# Designing a minibinder against pyruvate ferredoxin oxidoreductase

The target is pyruvate ferredoxin oxidoreductase from a Bacillota bacterium.

Target sequence: MNVCFAGLGGQGVITASDILADIAFQHGCDVKKAEVHGMSQRGGFVASEVRFGETVMSPMIPDGEVDYLVVMAPDQAAVMAERLKPDGILINIADLDLTALPNKKAANVAILGALSRHLPFSTEEWFAALKRRFPAHLYAVNQEAFCIGKGGRTCDRIME

Starting binder sequence: SNELYEKGKKYIKSELDNAKSDEVSIGISLSGSPEAEEKLVKQLVEFADKYIEKVPKVRKLKLQFKLSSGIPKIFTFYKKN

Structure prediction before any mutation:
């Protein structure tokens, strides 16, 4: 499984990819990550690539082999398009309805919610990873953001 | 080029062999043309990927390169088992 997160500095690209890597590792997968920066240093472009599965041979994802391209800066979709498999899935933050988001800083958690629909990890596993990554006063905000991004007004299995 | 690769390999090997915890962070500063740096990063990442299997105590490796441009390239290896 090859997931590429792309965006700008300050959008939580690394945090989102770290959460995915943590879940995959706790689930018992082999996991490798690569952080890739733009060649031109164009104002903080950031990409973070997460590979996980039974066996991962390299942290680098070849062009055209990305399964899920997660774009946190909408204009990066076209720039990164050649990375995606022919049948790969683009998850663009521009396609999410984030108007109900309790805090705009949780947009990275919301896009993980959208990604979660395509991955074999339970809502409980996602919530556990969010709790490991963030302080306790952010649990409710992040769980709500995750559910908003997953495509529902509530998650089916919201943990208290 | 080959001399820099051998120096980088030796440094990575030493840091992994002498690791005092199951999580290791290694930083390498590079100089040279962008093309030379890219080739060296690829070679050292490939070495680290193979070598970490020989160091059973290490469960996580973070390998960071600081390029002459100042832009970092960072690779993280989670060793399953």
């Amino acid at each position: 499984m090859n997931v590429c997160f792309a965006g700008l500095g300050g959008q939580g690209v690394i945090t989102a990819s770290d959460i995915l890597a943590d879940i995959a590792f706790q689930h018992g997968c082999d996991v490798k990550k690569a952080e890739v920066h733009g060649m031109s240093q164009r104002g903080g472009f950031v990409a973070s690539e997460v590979r996980f599965g039974e066996t991962v041979m390299s942290p680098m994802i070849p062009d055209g082999e990305v399964d899920y391209l997660v774009v946190m800066a909408p204009d990066q979709a076209a720039v990164m398009a050649e990375r995606l498999k022919p049948d790969g899935i683009l998850i663009n933050i521009a396609d999410l309805d984030l108007t109900a988001l309790p805090n705009k800083k949780a947009a990275n958690v919301a896009i993980l919610g959208a990604l979660s629909r395509h991955l074999p990890f339970s809502t409980e596993e996602w919530f556990a990873a969010l709790k490991r990554r963030f302080p306790a006063h952010l649990y409710a905000v992040n769980q709500e953001a995750f559910c908003i991004g997953k495509g529902g007004r509530t998650c089916d299995r919201i943990m208290e | 080029s080959n001399e820099l690769y051998e120096k980088g390999k030796k440094y990575i090997k030493s840091e992994l062999d002498n690791a005092k915890s199951d999580e290791v962070s290694i930083g390498i500063s590079l100089s040279g043309s962008p093309e030379a740096e890219e080739k060296l990063v690829k070679q050292l990442v490939e070495f680290a990927d193979k070598y970490i299997e020989k160091v059973p105590k290490v469960r996580k490796l973070k390998l960071q390169f600081k390029l002459s441009s100042g832009i970092p390239k960072i690779f993280t290896f989670y060793k399953k088992n």

All structures and outcomes here come from a prediction model, not from measurement, and real binding may differ.

## Candidate 1

Q: How does Lys73Ser + Lys80His compare with the starting binder?

A: It comes out ahead in the prediction and becomes the baseline, the design on which further substitutions are made. In the binder's third strand, Lys73 only grazes target Glu35, whereas Ser73 forms a backbone hydrogen bond with it. In the binder's terminal loop, Lys80 rests against target Cys29 and Asp30; His80 instead lies against Phe25 and Gly28 and hydrogen-bonds to the Cys29 backbone. Either substitution, or both, could be responsible.

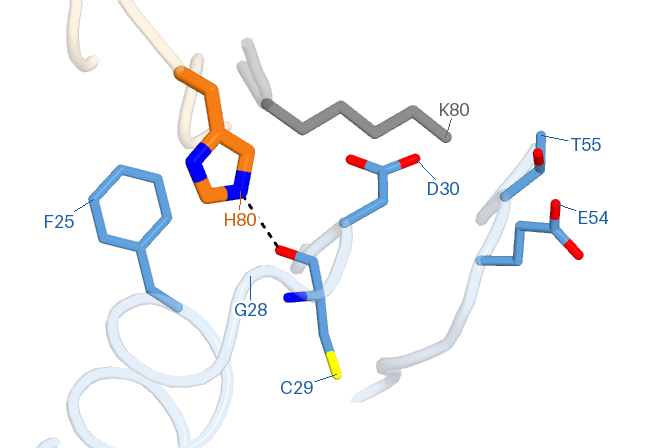
Lys80His, with the old side chain gray, the new one orange, and target residues including Phe25, Gly28, Cys29 and Asp30 blue. Throughout, dashed lines are the polar contacts of just the one model drawn; the text counts only contacts that most of the models share.

## Candidate 2

Q: What does Ile74Tyr do in the third strand?

A: Predicted affinity is lower, so Ile74 stays. Both residues pair with the backbone of target Glu35 and touch Glu35 and His37, so the ring finds no new partner. Nearby, binder Pro72 loses target Val36 and Ser73 loses its hydrogen bond, suggesting that the bulkier side chain shifts the strand.

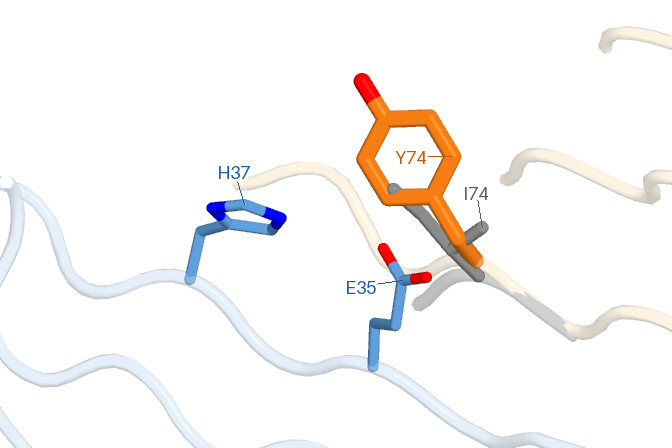
Ile74Tyr beside target Glu35 and His37.

## Candidate 3

Q: How does Pro72Leu + His80Ile fare?

A: It is about level by the score, and the baseline stands. Pro72 touches target Val36, while Leu72 contacts His37 and forms a backbone hydrogen bond with it. However, Ser73 loses its bond, and Ile80 merely brushes target Phe25, giving up histidine's other contacts. A benefit in the strand may cancel a cost in the loop.

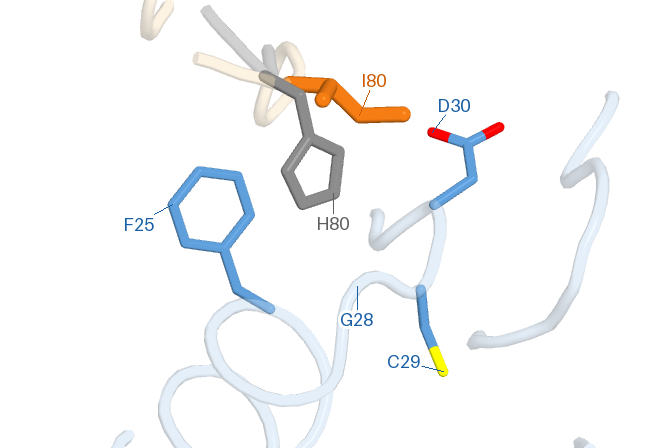
His80Ile with target Phe25, Gly28, Cys29 and Asp30.

## Candidate 4

Q: What follows from Thr76Trp, midway along the third strand?

A: The result is a predicted loss, and Thr76 is retained. Tryptophan keeps threonine's backbone hydrogen bond to target Lys33 and also leans against that residue, but binder Tyr78 loses contact with target Ala21. The large ring may disturb how Tyr78 sits.

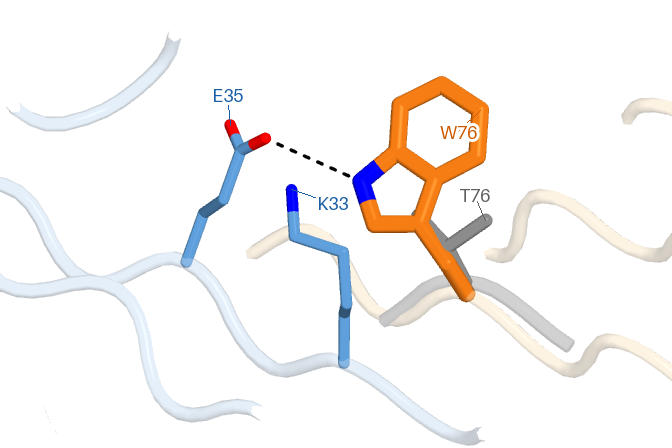
Thr76Trp near target Lys33 and Glu35.

## Candidate 5

Q: Does exchanging aromatic residues with Tyr78Trp matter?

A: Yes, it is inferior by the score and is dropped. Tyr78, at the strand's end, nestles against target Ala21, Phe25, Val31 and Lys33 and pairs with the Val31 backbone. Tryptophan keeps those neighbours and adds Lys32, but loses the hydrogen bond. Further along, binder Ile71 replaces Pro72 against target Val36, and the Ser73 bond disappears. The larger ring probably fits at the expense of strand pairing.

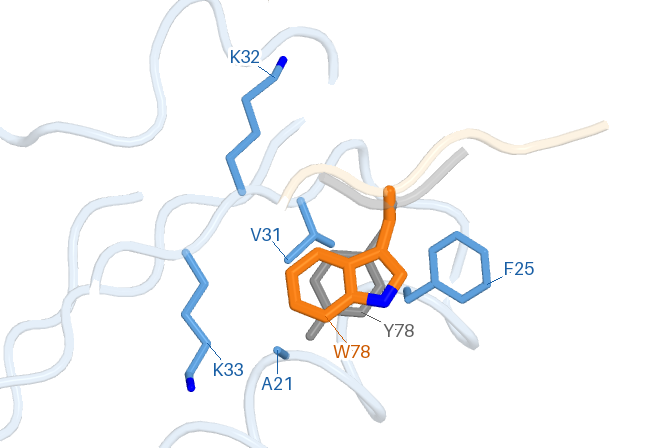
Tyr78Trp among target Ala21, Phe25, Val31, Lys32 and Lys33.

## Candidate 6

Q: What is the effect of Lys79Pro in the terminal loop?

A: Predicted affinity is essentially unchanged, and Lys79 stays. Lysine only skims target Phe25, and proline has no consistent partner. Binder Asn81 gains contact and a hydrogen bond with Phe25, while Pro72 moves from target Val36 to His37. The Ser73 bond and Tyr78's contact with target Ala21 are lost, so these changes may balance.

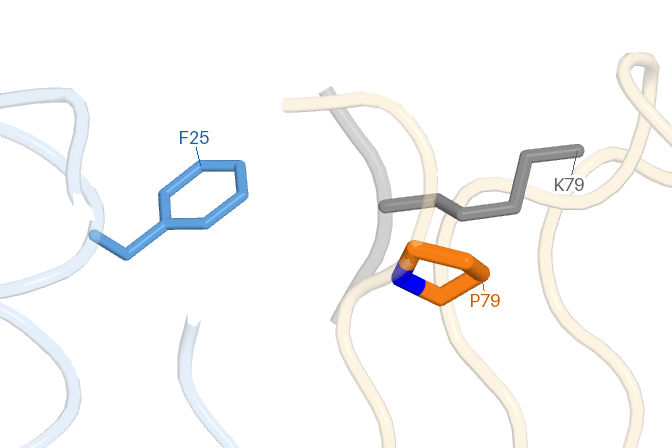
Lys79Pro next to target Phe25.

## Candidate 7

Q: Where does Val45Phe + His80Leu stand against the baseline?

A: It comes out far behind in the prediction and is discarded. In the baseline, Val45 in the second helix meets target Pro59 and Met60, and His80 bonds to the target Cys29 backbone. The candidate cannot be placed reliably on the target. Crowding by phenylalanine and loss of histidine's polar ring are both plausible causes, but cannot be separated.

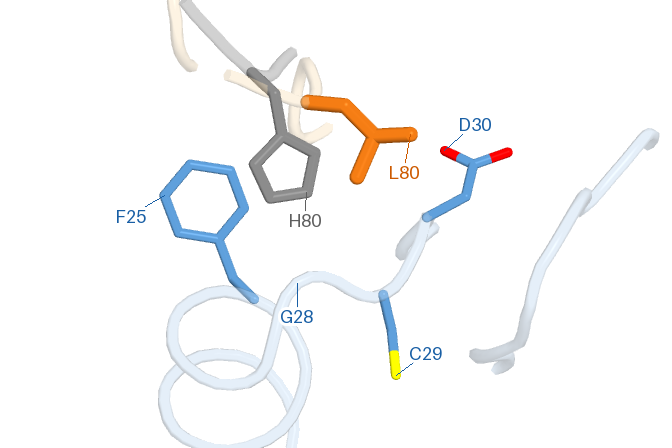
His80Leu with target Phe25, Gly28, Cys29 and Asp30.

## Candidate 8

Q: What happens with Asp49Phe in the second helix?

A: There is a large predicted loss, so Asp49 stays. Aspartate forms a salt bridge with target Lys32, which uncharged phenylalanine cannot do, and no dependable binding arrangement emerges. The charge pair probably helps position the helix, although the added bulk could also be at fault.

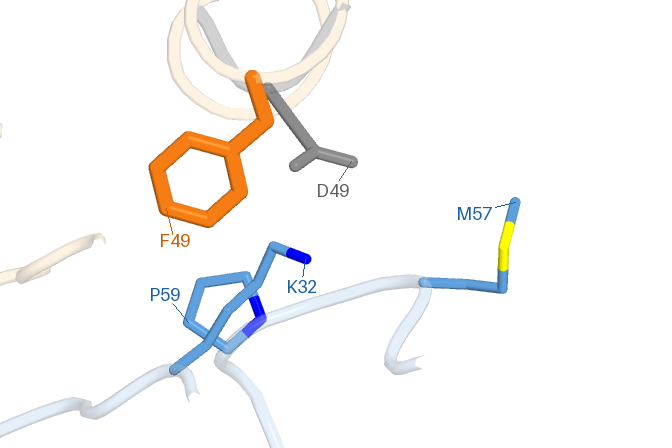
Asp49Phe, laid onto the earlier design's pose, with target Lys32, Met57 and Pro59.

## Candidate 9

Q: How does the third strand respond to Phe75Trp?

A: Predicted affinity is lower, and Phe75 is kept. Either ring sits against target Ala34, Pro59 and Met60. With tryptophan, binder His80 gains a hydrogen bond to target Phe25 and Pro72 trades target Val36 for His37, but Ser73 loses its bond and Tyr78 loses target Lys33. This hydrophobic patch may be better sized for phenylalanine.

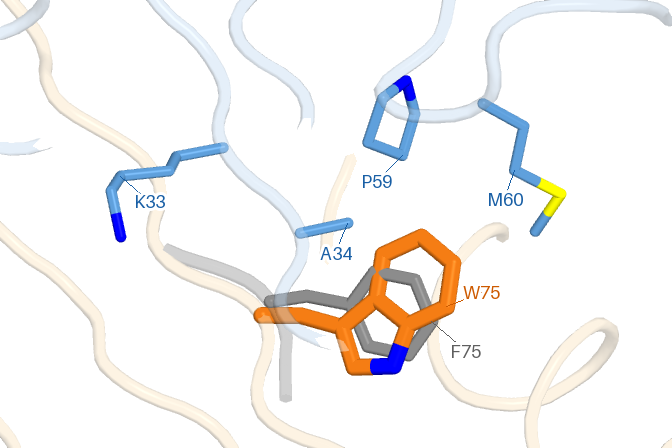
Phe75Trp with target Lys33, Ala34, Pro59 and Met60.

## Candidate 10

Q: What does the polar substitution Phe77Gln do in the same strand?

A: It is inferior by the score and is not kept. Phe77 spans target Lys32 and Pro59, whereas glutamine reaches only Lys32. Aromatic faces often stack well against proline rings, so losing that contact is a likely explanation.

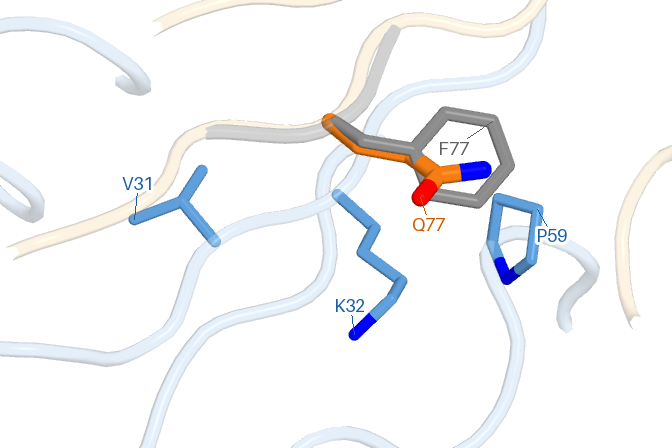
Phe77Gln near target Val31, Lys32 and Pro59.

## Candidate 11

Q: What does Phe77Trp do at that position?

A: Predicted affinity is much higher, and Trp77 joins Ser73 and His80 in the baseline. Tryptophan meets the same target residues, Lys32 and Pro59, but its broader face may cover the lysine's hydrocarbon stem and the proline more fully. Binder Ile71 also gains target His37 and Gly38, and Pro72 moves from target Val36 to His37. The Ser73 hydrogen bond disappears, so it seems dispensable.

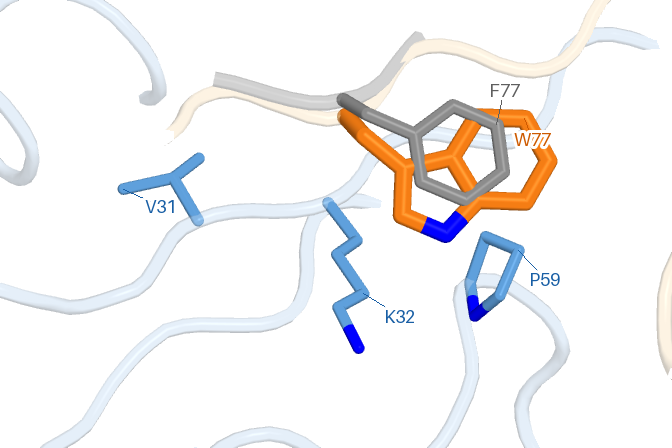
Phe77Trp near target Val31, Lys32 and Pro59.

## Candidate 12

Q: How does His80Arg fare in the terminal loop?

A: It comes out behind in the prediction, leaving His80 in place. Both side chains lie against target Phe25 and Gly28. In this baseline, histidine hydrogen-bonds to the backbones of target Phe25 and Cys29, while arginine bonds to Gly28 instead. The compact ring may match this turn better than a long, flexible chain.

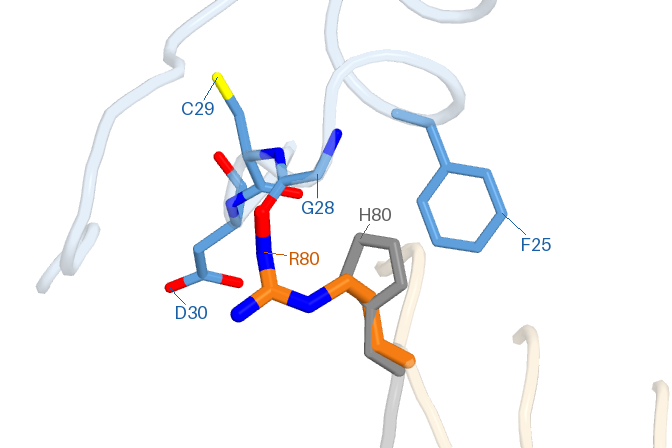
His80Arg with target Phe25, Gly28, Cys29 and Asp30.

## Candidate 13

Q: Does Ile71Gln, early in the third strand, make a difference?

A: The prediction is roughly a tie, so Ile71 remains. Glutamine keeps isoleucine's contact with target His37 but not Gly38. Binder His80 adds contact with target Cys29 and a hydrogen bond to Asp30, while Tyr78 loses target Ala21. Position 71 does not appear to require a hydrophobic residue.

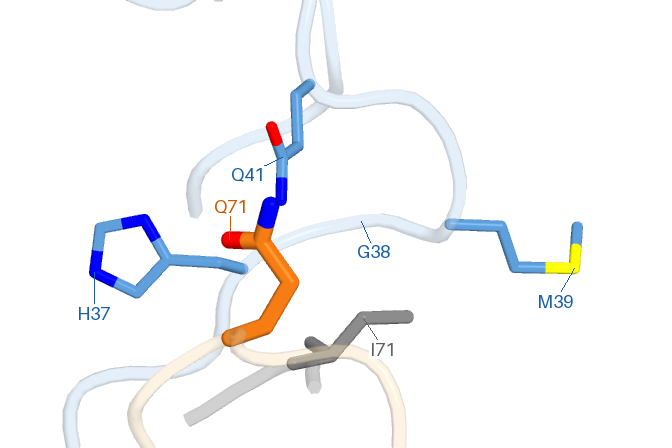
Ile71Gln beside target His37, Gly38, Met39 and Gln41.

## Candidate 14

Q: What comes of Asp49Phe + His80Ile?

A: It is far inferior by the score, and neither substitution is kept. The new side chains can form neither the salt bridge to target Lys32 nor the hydrogen bonds to target Phe25 and Cys29, and the binder's placement becomes uncertain. Asp49Phe alone causes a large predicted loss in candidate 8, so it may suffice here.

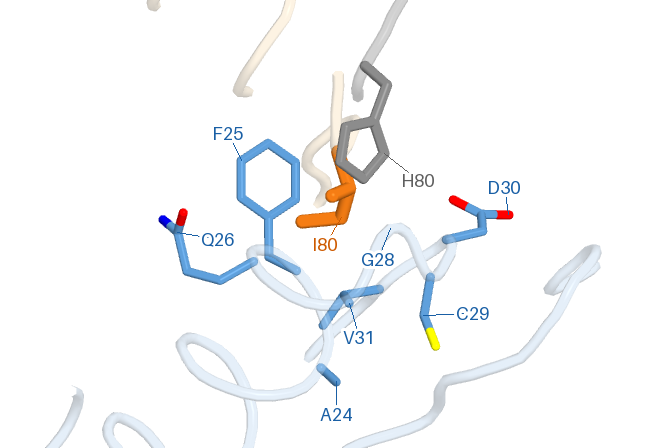
His80Ile, laid onto the earlier design's pose, with target residues including Phe25, Gly28 and Cys29.

## Candidate 15

Q: What is the effect of Tyr78Ile at the strand's end?

A: Predicted affinity is much lower, so Tyr78 stays. Isoleucine holds none of tyrosine's contacts with target Ala21, Phe25, Val31 and Lys33. The binder shifts, and its Ile71 and Pro72 leave target His37. This suggests that tyrosine anchors the strand in a way a shorter, branched side chain cannot.

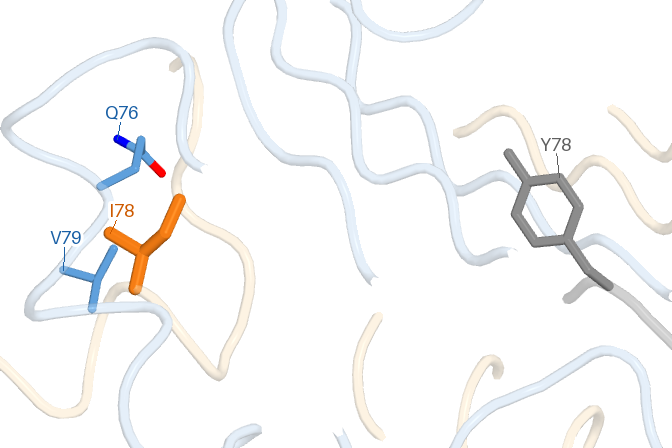
Tyr78Ile, with the old binder laid onto the new pose, near target Gln76 and Val79.

## Candidate 16

Q: How does Ile74Pro + Tyr78Asn compare?

A: The pair brings a large predicted loss and is dropped. The original strand residues pair with the backbones of target Glu35 and Val31, but the candidate has no trustworthy modelled position. Proline lacks the backbone NH used in strand pairing, and asparagine lacks tyrosine's ring, so either could be responsible.

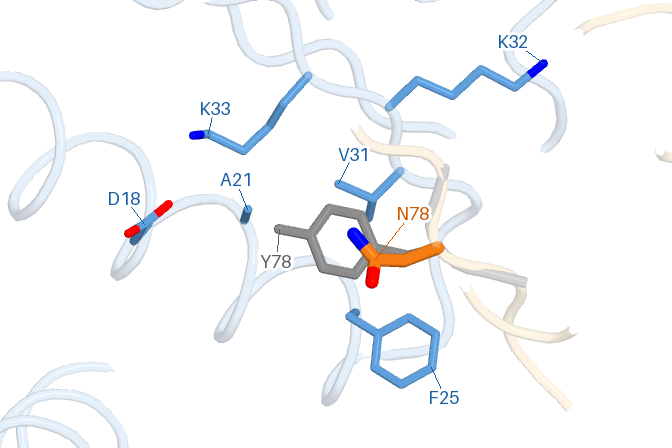
Tyr78Asn, laid onto the earlier design's pose, with target residues including Ala21, Phe25, Val31 and Lys33.

## Candidate 17

Q: What happens with the adjacent substitutions Ile74Phe + Phe75Met?

A: They come out far behind in the prediction, and the baseline holds. Phe74 keeps the interactions with target Glu35 and adds His37, while Met75 still touches target Ala34, Pro59 and Met60. Binder Ile71 loses target His37 and Gly38. These modest changes do not explain so large a drop or show which substitution causes it.

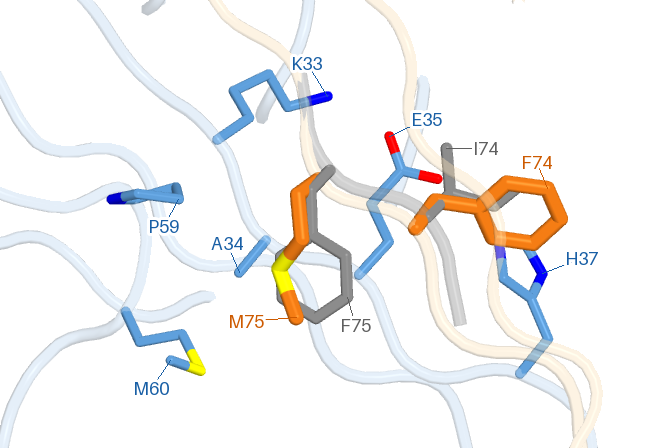
Ile74Phe + Phe75Met with target residues including Ala34, Glu35, His37, Pro59 and Met60.

## Candidate 18

Q: What does Pro72Ile do early in the third strand?

A: It gives a predicted gain and enters the baseline. Pro72 simply rests against target His37, whereas Ile72 forms a backbone hydrogen bond with it, although binder Ile71 loses target His37 and Gly38. Replacing proline frees a backbone NH, which probably extends the strand pairing. Leu72 makes the same bond in candidate 3, where His80Ile may mask a benefit.

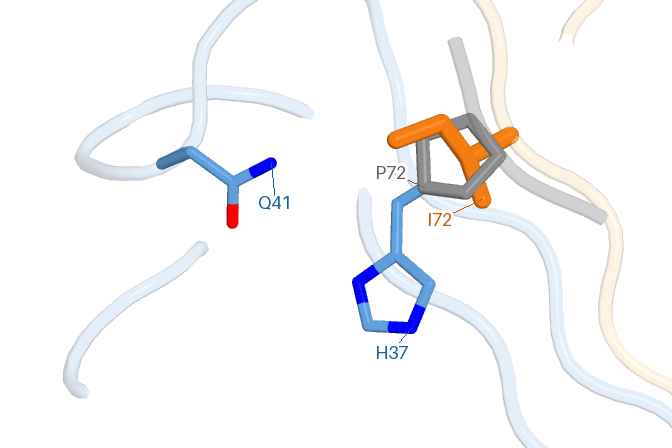
Pro72Ile beside target His37 and Gln41.

## The final design

Candidate 18 is the best design overall. It carries Pro72Ile + Lys73Ser + Phe77Trp + Lys80His, is far superior to the starting binder by the score, and has a confidently predicted interface.

Final binder sequence: SNELYEKGKKYIKSELDNAKSDEVSIGISLSGSPEAEEKLVKQLVEFADKYIEKVPKVRKLKLQFKLSSGIISIFTWYKHN

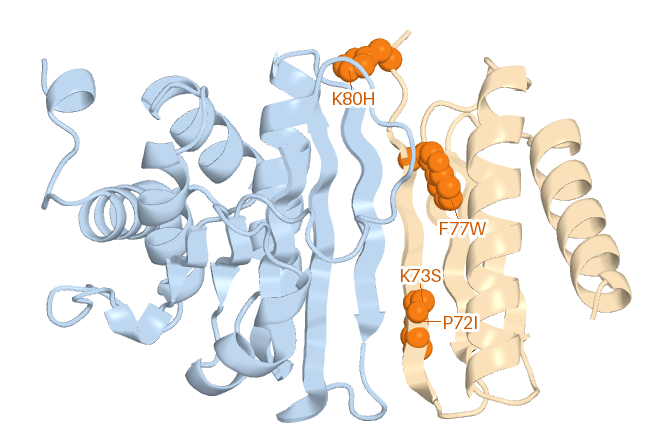
The final complex, with the target pale blue, the binder pale orange, and side chains that differ from the start as orange spheres.

## What this target wants from a binder

The predictions favor a binder strand that pairs with the target's own, with backbone hydrogen bonds from binder positions 72, 74, 76 and 78 to target His37, Glu35, Lys33 and Val31, respectively. Isoleucine at 72 and 74 and threonine at 76 suit this role, consistent with their general preference for strands.

Aromatic side chains appear to carry much of the packing, and each site has its preferred ring. The predictions favor phenylalanine at 75 against target Ala34, Pro59 and Met60, tryptophan at 77 across target Lys32 and Pro59, and tyrosine at 78 against target Ala21, Phe25, Val31 and Lys33.

Around the strand, the favored design keeps acidic Asp49 opposite target Lys32, compact Val45 against target Pro59 and Met60, and Lys42 against that same methionine. Binder His80 offers a polar ring to the target backbone at Cys29. Binder positions 71 and 79 tolerate the substitutions tried, and Ser73 has no separately demonstrated benefit.

The predictions argue against aromatic residues at 74, tryptophan at 75, 76 or 78, arginine at 80, phenylalanine at 49, and removing the ring at 77 or 78. Extra bulk is favored at 77, but elsewhere a larger side chain can touch more of the target and still lower predicted affinity.